# A nanobody against an iron chaperone

The target is an iron chaperone from Faecalicoccus pleomorphus, or possibly one domain of it. Its binding site is a largely hydrophobic surface formed by helices and neighbouring strands.

Target sequence: MDSNKKKPNTIQEYIDSQEPIKREYLYQIKTILQEVLKDAQKRISWGMPTFCKDRNIIHFAATKTHIGLYPGPKAIEIFEKICF

Starting nanobody sequence: EVQLVESGGGLVQPGGSLRLSCAASGRDSSSFLYAWFRQAPGQEREFVAGILLFGILTLYADSVRGRFTNSRDNSKNTLYLQMNSLRAEDTAVYYCAAKYSKGSVIGIGSGNLDYWGQGTLVTVSS

Folding the sequences together gives this model.
């Protein structure tokens, strides 16, 4: 067990703490969301990388078996506007 | 339930291009993630590209980033994989796969996908 491990305060720190294979996909997710949600702030919320304006828009995180995306209603509204 | 049918595979020379299609039929796909996998002879299936959020979020394995483009036509419920700068190591059977996803989006391994097409063969050879 790595006794020097700290909980990440930034999305980059979160990604750097993950297994190498997961990092490559987490970096891609972060990069795309930064572009699509240019004006959103980035933080760690509920232990997860989060993009937010006024309120949380979307979270993403790695689990043991997959990488999850958790869009809220605002994120869905934004994405539908871009695609339709 | 969703059914997936791939097409567009074939023989192509190194440096060439192909576009694969995956026709998806069934329920509204807004809650599904889609991915392309490939399997070369004697190897396990490997992730190639994923597509989520109506086509906004596209993810790629490092081996294909910059060469392959994953996209979705929402009006036709069809997924595309544009493969450029093809190499011999891209030779494989390519599979389209899908998972119903509520709060969980993409698995790293092939065991996380619920629905699979029959595959389309891509051969890159001079």
């Amino acid at each position: 067990m790595d006794s020097n491990k700290k909980k990440p305060n930034t999305i980059q720190e979160y990604i750097d703490s993950q297994e190498p294979i997961k990092r490559e996909y987490l970096y891609q997710i972060k990069t795309i969301l930064q572009e699509v949600l240019k004006d959103a702030q980035k933080r760690i919320s509920w232990g997860m990388p989060t993009f937010c304006k006024d309120r949380n828009i979307i979270h993403f995180a790695a689990t043991k078996t997959h990488i999850g995306l958790y869009p809220g209603p605002k994120a869905i509204e934004i994405f539908e506007k871009i695609c339709f | 339930e969703v059914q997936l049918v791939e097409s567009g595979g074939g023989l192509v020379q190194p440096g060439g291009s192909l576009r694969l299609s995956c026709a998806a039929s069934g329920r509204d796909s807004s809650s599904f993630l889609y991915a392309w996998f490939r399997q070369a002879p004697g190897q396990e299936r490997e992730f190639v590209a994923g597509i989520l959020l109506f086509g906004i979020l596209t993810l790629y394995a490092d081996s294909v980033r910059g060469r392959f483009t994953n996209s979705r036509d929402n009006s036709k419920n069809t997924l595309y994989l544009q493969m450029n700068s093809l190499r011999a190591e891209d030779t494989a059977v390519y599979y389209c796969a899908a998972k119903y996803s509520k709060g969980s989006v993409i698995g790293i391994g092939s065991g996380n996908l619920d629905y699979w097409g029959q595959g389309t063969l891509v051969t890159v050879s001079s």

In the starting design, the binder's CDR2 loop lies against the target's helices, while CDR3 follows the strand containing Ile67. Numbering runs sequentially along each chain, without an antibody scheme. Every structure and effect here is computed, and none has been confirmed by experiment. Each variant alters the binder and is compared with its parent, the best design up to that point.

## The central patch and the strand beside it

How does p.Ile108Asp stack up against the parent on binding?

Prediction: Roughly level. The binder's Ile108, in CDR3, rests on the target's Tyr25 and Ile67, whereas aspartate only grazes target Thr65 and His66. That hydrophobic packing seems dispensable, and the parent stays.

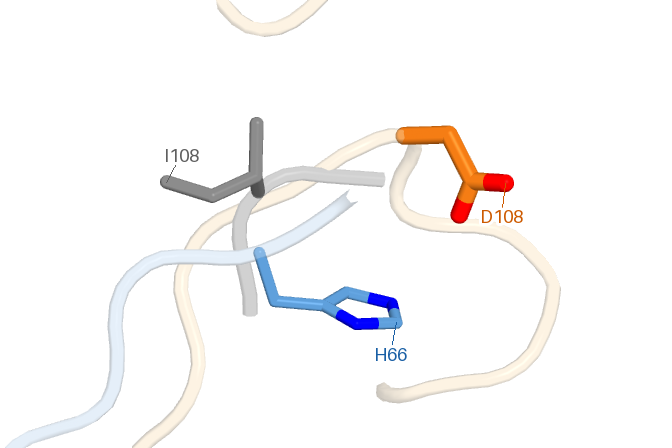
Replacement p.Ile108Asp near target His66, with the old side chain gray, the new one orange and target residues blue. These views use one predicted model apiece and draw its polar contacts as dashes; only those that persist from model to model count as bonds in the text.

Should p.Leu57Ile + p.Val105Tyr be avoided?

Prediction: No, it boosts binding and becomes the parent. In CDR2, Ile57 keeps leucine's contacts with target Ile32 and Leu69 but trades Ile29 for Leu33. In CDR3, valine lay against target Gly68, while Tyr105 packs against His66 and hydrogen-bonds to it. Either better nonpolar fit or tyrosine's ring and hydroxyl could be responsible.

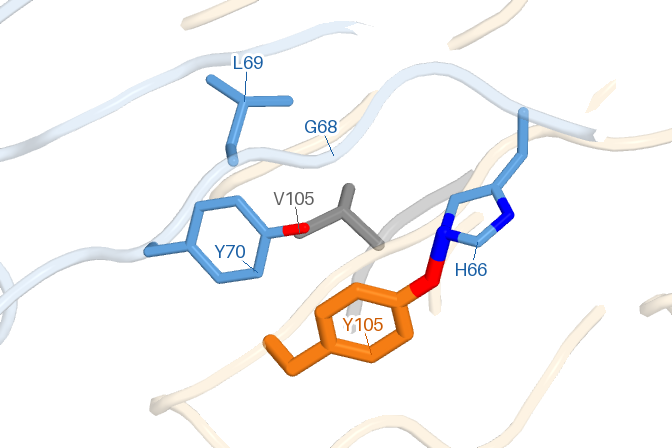
Replacement p.Val105Tyr with target His66, Gly68, Leu69 and Tyr70.

Is p.Ile57Ser + p.Ser104Met a stronger binder?

Prediction: No, it is weaker, and the complex cannot be modelled reliably. The parent's Ile57 sits among target Ile32, Leu33 and Leu69, while its CDR3 Ser104 only brushes Leu69, Tyr70 and Pro71. A small polar serine probably suits the oily patch poorly, though methionine may share the blame.

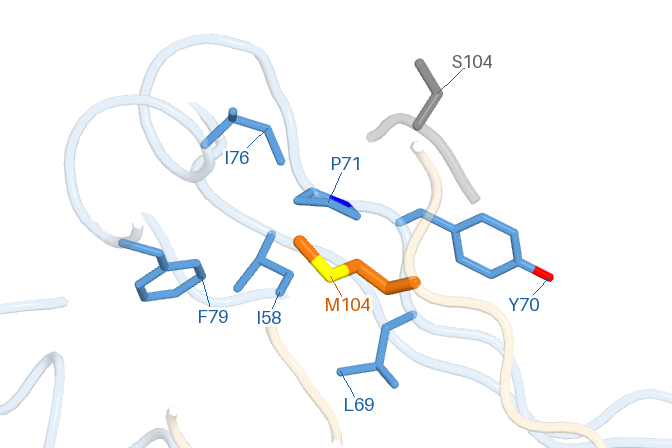
Replacement p.Ser104Met laid onto the parent's pose, near target Leu69, Tyr70, Pro71 and Ile76.

Compare p.Ser104Trp + p.Ile106Val with the parent: which binds more tightly?

Prediction: Neither; they look equivalent, so the parent stays. Tryptophan reaches target Pro71 and Ile76, making firmer contact than serine did. Val106, like the isoleucine before it, only skims the target around Ile67 and Leu69. The added packing may be worth little, or the shorter valine may offset it.

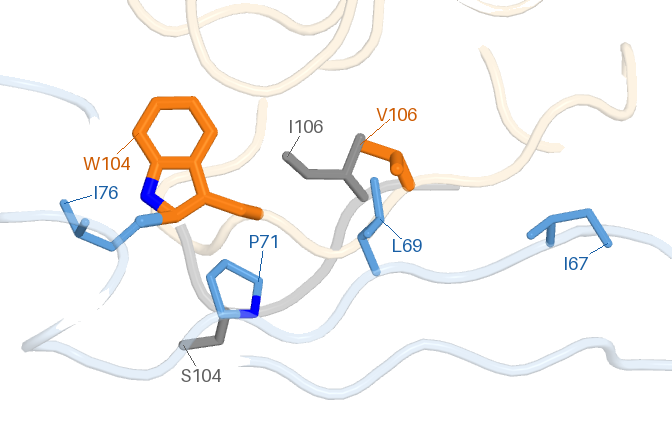
Replacements p.Ser104Trp + p.Ile106Val with target Ile67, Leu69, Pro71 and Ile76.

## The target helix from Ile76 to Cys83

Where does p.Ile56Gly + p.Ser104Leu stand against the parent?

Prediction: Behind it, with no dependable binding pose. The binder's Ile56, in CDR2, normally covers target Phe79, Ile82 and Cys83, and glycine has no side chain to do so. That is a plausible cause, although leucine also replaces the lightly engaged Ser104.

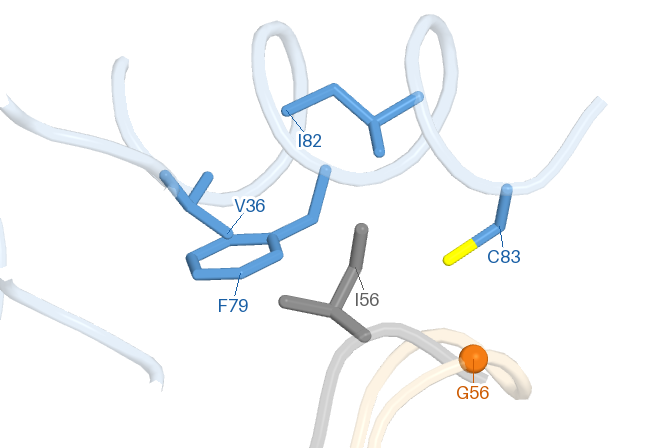
Replacement p.Ile56Gly with target Val36, Phe79, Ile82 and Cys83.

Is p.Phe54Trp + p.Ser104Trp one to avoid?

Prediction: No, binding improves, and both replacements carry forward. In CDR2, Trp54 keeps phenylalanine's contacts with target Phe79, Glu80, Cys83 and Phe84, and its larger ring also reaches Ile76. Trp104 turns serine's glancing contact into packing on target Pro71 and Ile76, with a backbone hydrogen bond to Leu69. Both rings offer broad nonpolar faces, so this pair alone cannot assign the credit.

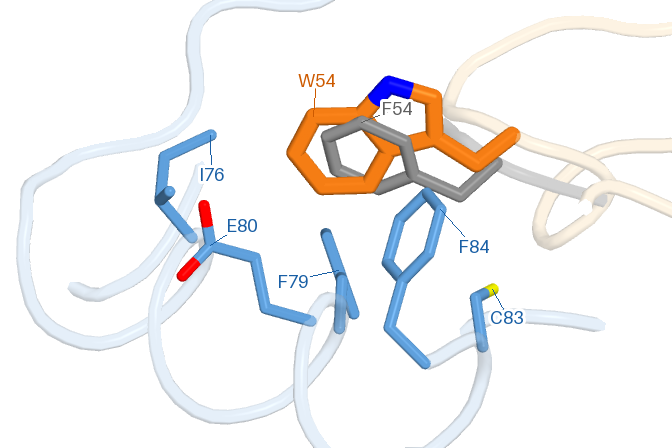
Replacement p.Phe54Trp with target Ile76, Phe79, Glu80, Cys83 and Phe84.

Does p.Trp104Gly make a stronger binder?

Prediction: No, it binds about as well, and the parent keeps Trp104. Glycine gives up the packing on target Pro71 and Ile76 but retains the backbone bond to Leu69, which needs no side chain. The ring at 104 therefore seems to add little, pointing to Trp54 as the likelier source of the preceding gain.

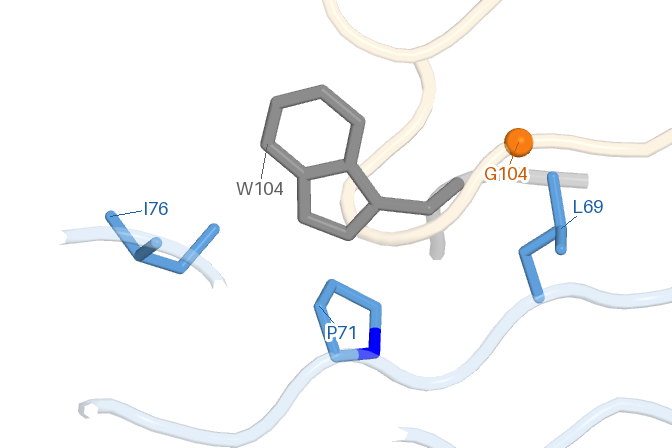
Replacement p.Trp104Gly with target Leu69, Pro71 and Ile76.

Which binds more tightly, p.Ile56Ala + p.Tyr105Asn or the parent?

Prediction: The parent does. Alanine still touches target Phe79 but no longer reaches Ile82 or Cys83, and the binder's neighbouring Ile57 loses target Leu33. Asn105 lies against target Gly68 instead of His66. Both replacements shrink a packing side chain, and either could account for the drop.

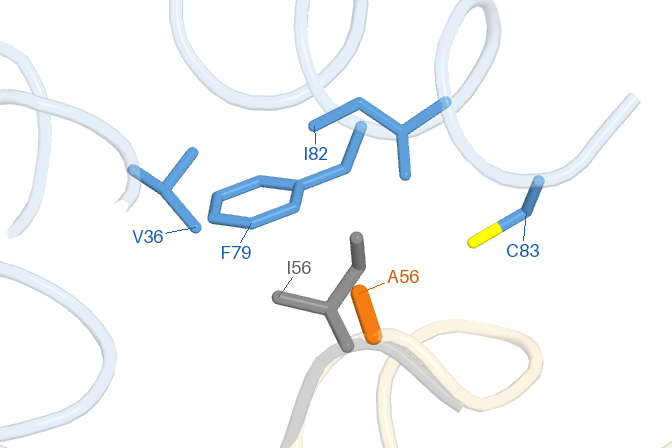
Replacement p.Ile56Ala with target Val36, Phe79, Ile82 and Cys83.

## CDR3 beside the target's Tyr25 and Ile67

How does p.Ile108Val fare against the parent?

Prediction: It comes out ahead and becomes the parent. Isoleucine rested on target Tyr25, whereas the shorter valine merely grazes Thr65. Elsewhere, binder Leu59 gains contact with target Gln28 as binder Arg65 loses it, and binder Leu53 leaves target Leu69. These contacts do not explain the gain.

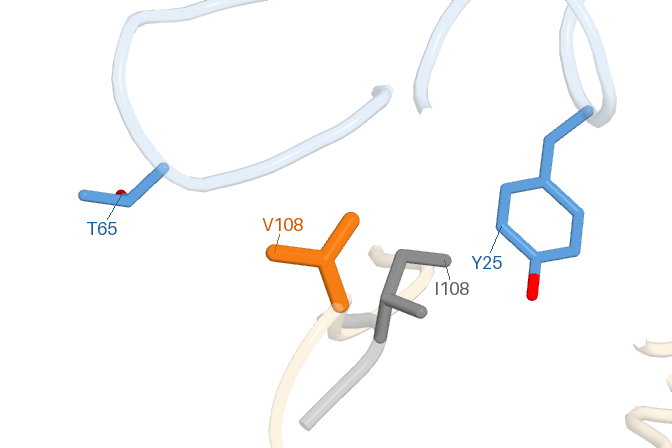
Replacement p.Ile108Val with target Tyr25 and Thr65.

Should p.Gly55Ile + p.Ile106Leu be avoided?

Prediction: Yes, binding drops sharply, and no reliable pose emerges. In the parent, Gly55 in CDR2 makes no lasting target contact, while Ile106 lies against target Ile67. One replacement adds bulk and the other moves a side-chain branch, and their effects cannot be separated here.

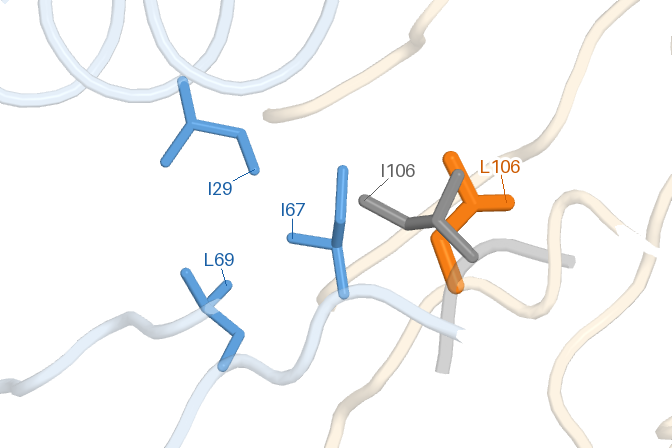
Replacement p.Ile106Leu with target Ile29, Ile67 and Leu69.

Is p.Ile106Leu + p.Val108Phe a stronger binder?

Prediction: No, it is weaker. Leu106 forms a backbone hydrogen bond with target Ile67 but loses isoleucine's packing there. Phe108 lies against target Tyr25 and Ile67, where valine only brushed Thr65. Those new contacts look attractive, yet they evidently do not ensure a better fit.

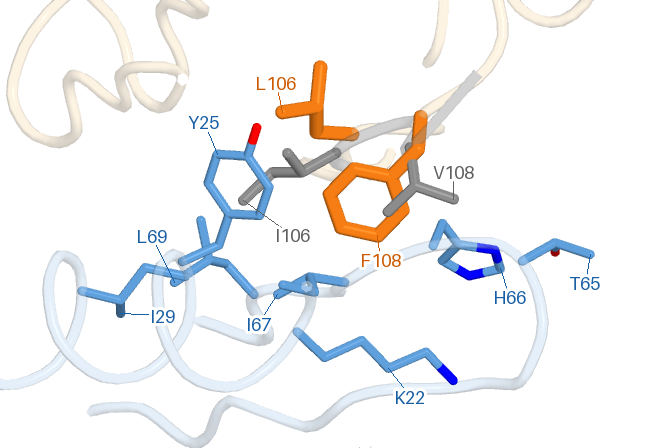
Replacements p.Ile106Leu + p.Val108Phe with target residues including Tyr25, Ile29, Ile67 and Leu69.

## CDR2 and CDR3 around binder Gly55 and Gly107

Compare p.Ile56Gly + p.Gly107Ile with the parent: which holds the target more tightly?

Prediction: The parent, by a wide margin. Gly56 abandons target Phe79 and Ile82 and scarcely reaches Cys83, while CDR3 position 107 has no lasting contact before or after. The binder shifts, bringing its Ile57 and Trp104 onto target Phe79 and breaking the salt bridge from its framework Arg65 to target Glu24. The shift may reflect other side chains filling the space Ile56 vacates.

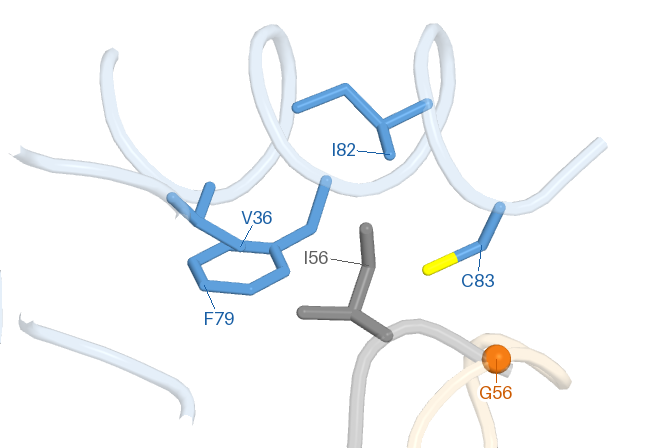
Replacement p.Ile56Gly beside target Val36, Phe79, Ile82 and Cys83.

How does p.Trp54Asn + p.Gly55Ile stack up against the parent?

Prediction: Far behind it, without a trustworthy pose. Small, polar asparagine is unlikely to replace tryptophan's coverage of target Ile76, Phe79, Glu80, Cys83 and Phe84. However, the noncontacting Gly55 changes too, so the loss cannot be pinned on position 54.

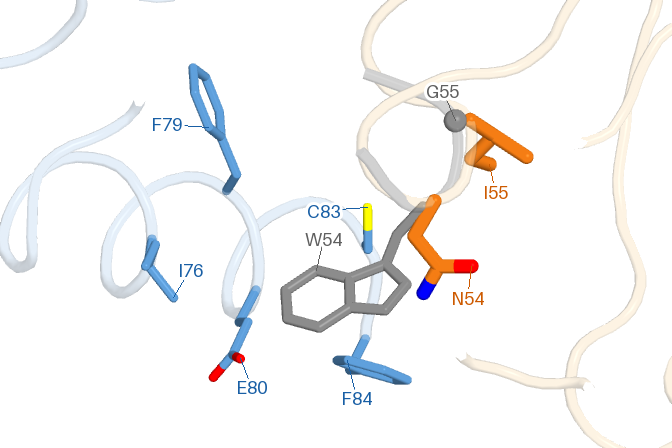
Replacements p.Trp54Asn + p.Gly55Ile with target Ile76, Phe79, Glu80, Cys83 and Phe84.

Should p.Val108Phe on its own be avoided?

Prediction: Yes, binding drops. Phenylalanine again swaps valine's light touch on target Thr65 for packing on Tyr25 and Ile67, but binder Arg65 loses its salt bridge to target Glu24. The ring may nudge the binder out of its preferred seating, which fits the better showing of smaller side chains here.

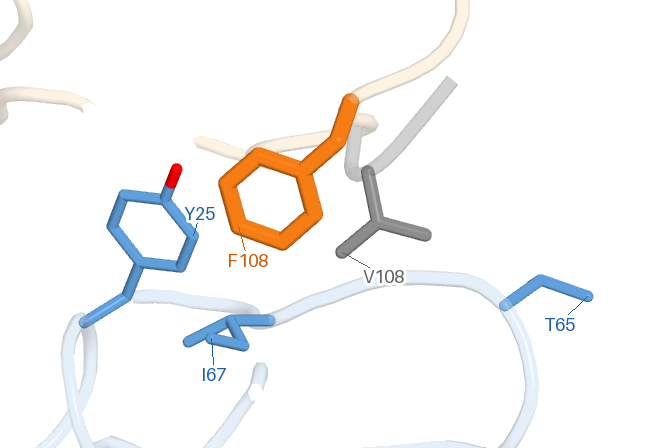
Replacement p.Val108Phe with target Tyr25, Thr65 and Ile67.

Does p.Gly55Ile + p.Val108Phe bind more strongly?

Prediction: No, it is much weaker and has no reliable pose. In the parent, Gly55 stays off the target and Val108 only grazes target Thr65. Phe108 alone costs less and still docks, so the additional damage probably comes from Ile55.

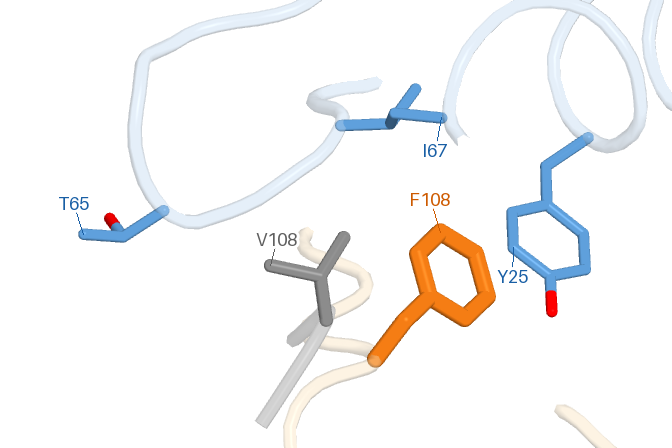
Replacement p.Val108Phe beside target Tyr25, Thr65 and Ile67.

Which binds more tightly, p.Ile106Leu alone or the parent?

Prediction: The parent does. Leucine again trades packing on target Ile67 for a backbone hydrogen bond to it. Isoleucine branches next to the backbone, as does the valine tolerated in an earlier pair, and that shape may sit better along this strand.

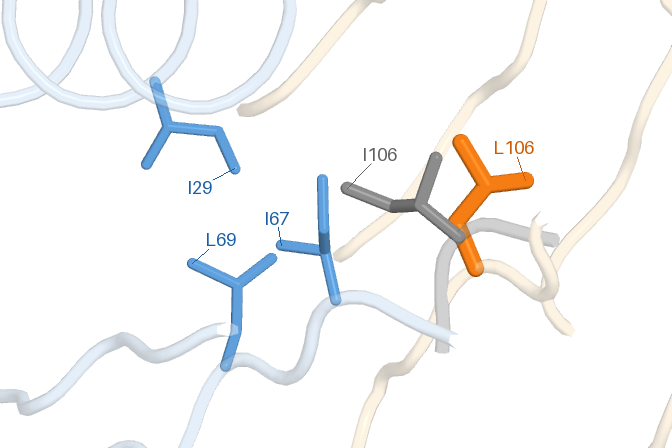
Replacement p.Ile106Leu beside target Ile29, Ile67 and Leu69.

Where does p.Gly107Ile alone stand against the parent?

Prediction: Behind it. Glycine has no lasting target contact, and isoleucine only skims target His66 and Ile67, so the cost may lie in restricting CDR3's shape. The drop is smaller than with p.Ile56Gly included, suggesting that losing Ile56 does harm of its own.

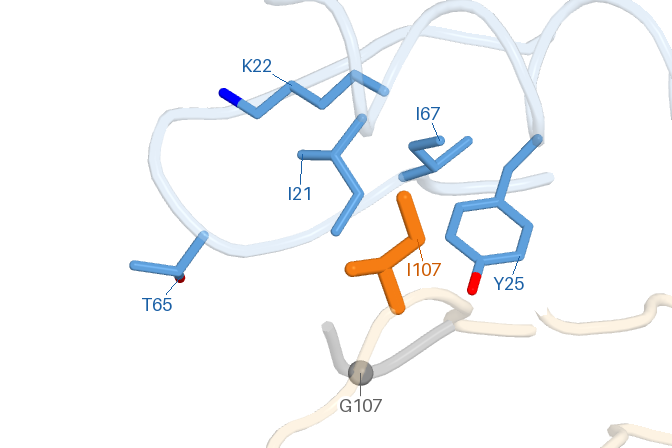
Replacement p.Gly107Ile with target residues including Tyr25, Thr65 and Ile67.

Should p.Gly55Ile by itself be avoided?

Prediction: Yes, binding falls steeply and no credible pose remains, as in every variant carrying it. Gly55 makes no lasting contact, but it links the binder's Trp54 and Ile56, which both lie on the target helix. Glycine allows backbone angles that isoleucine resists, so it probably lets CDR2 turn and present both neighbours.

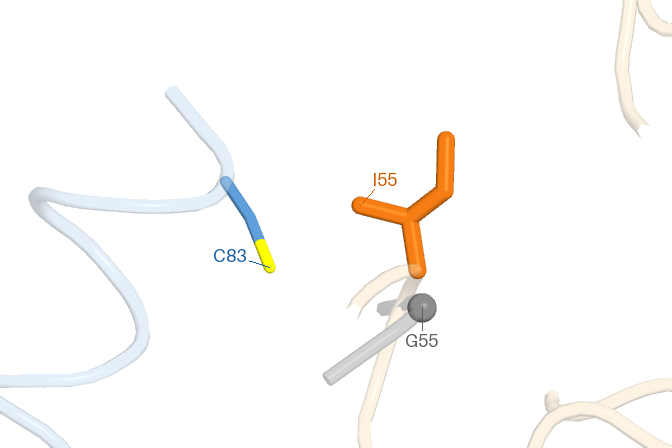
Replacement p.Gly55Ile near target Cys83.

## The whole interface

The best design carries p.Phe54Trp + p.Leu57Ile + p.Ser104Trp + p.Val105Tyr + p.Ile108Val. It is predicted to bind far better than the starting nanobody, with moderate confidence in the modelled interface.

Final sequence: EVQLVESGGGLVQPGGSLRLSCAASGRDSSSFLYAWFRQAPGQEREFVAGILLWGIITLYADSVRGRFTNSRDNSKNTLYLQMNSLRAEDTAVYYCAAKYSKGWYIGVGSGNLDYWGQGTLVTVSS

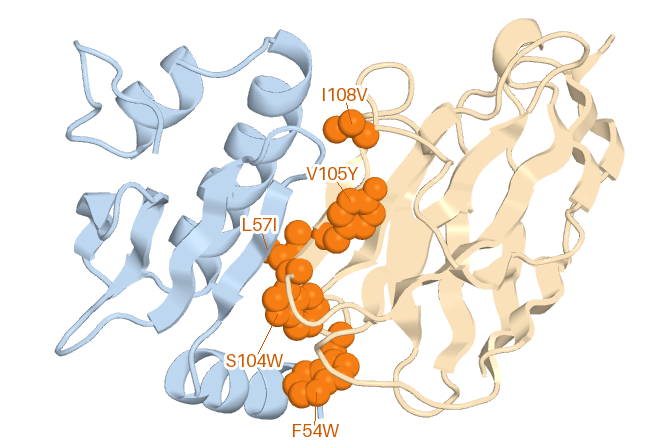
The final complex, with the target pale blue, the binder pale orange and side chains that differ from the start as orange spheres.

The predictions favor a hydrophobic CDR2 as the core of the interface. That means a large aromatic at binder position 54 over the target's Ile76 to Phe84 surface, isoleucine at 56 against Phe79, Ile82 and Cys83, and a branched nonpolar side chain at 57 against Ile29, Ile32 and Leu33. Binder framework contacts, including Phe47 with target Tyr25 and Arg65 with target Glu24, accompany this core but are never varied.

In CDR3, the predictions favor isoleucine at 106 against target Ile67, valine at 108 and, less certainly, tyrosine at 105 against target His66. Position 104 appears tolerant, accepting either tryptophan or glycine. They argue against small or polar side chains at 54, 56 and 57, though that evidence comes from paired replacements, and against leucine at 106 or phenylalanine at 108. They also favor keeping glycine at 107 and above all at 55, where isoleucine is costly even though neither glycine has a lasting contact with the target.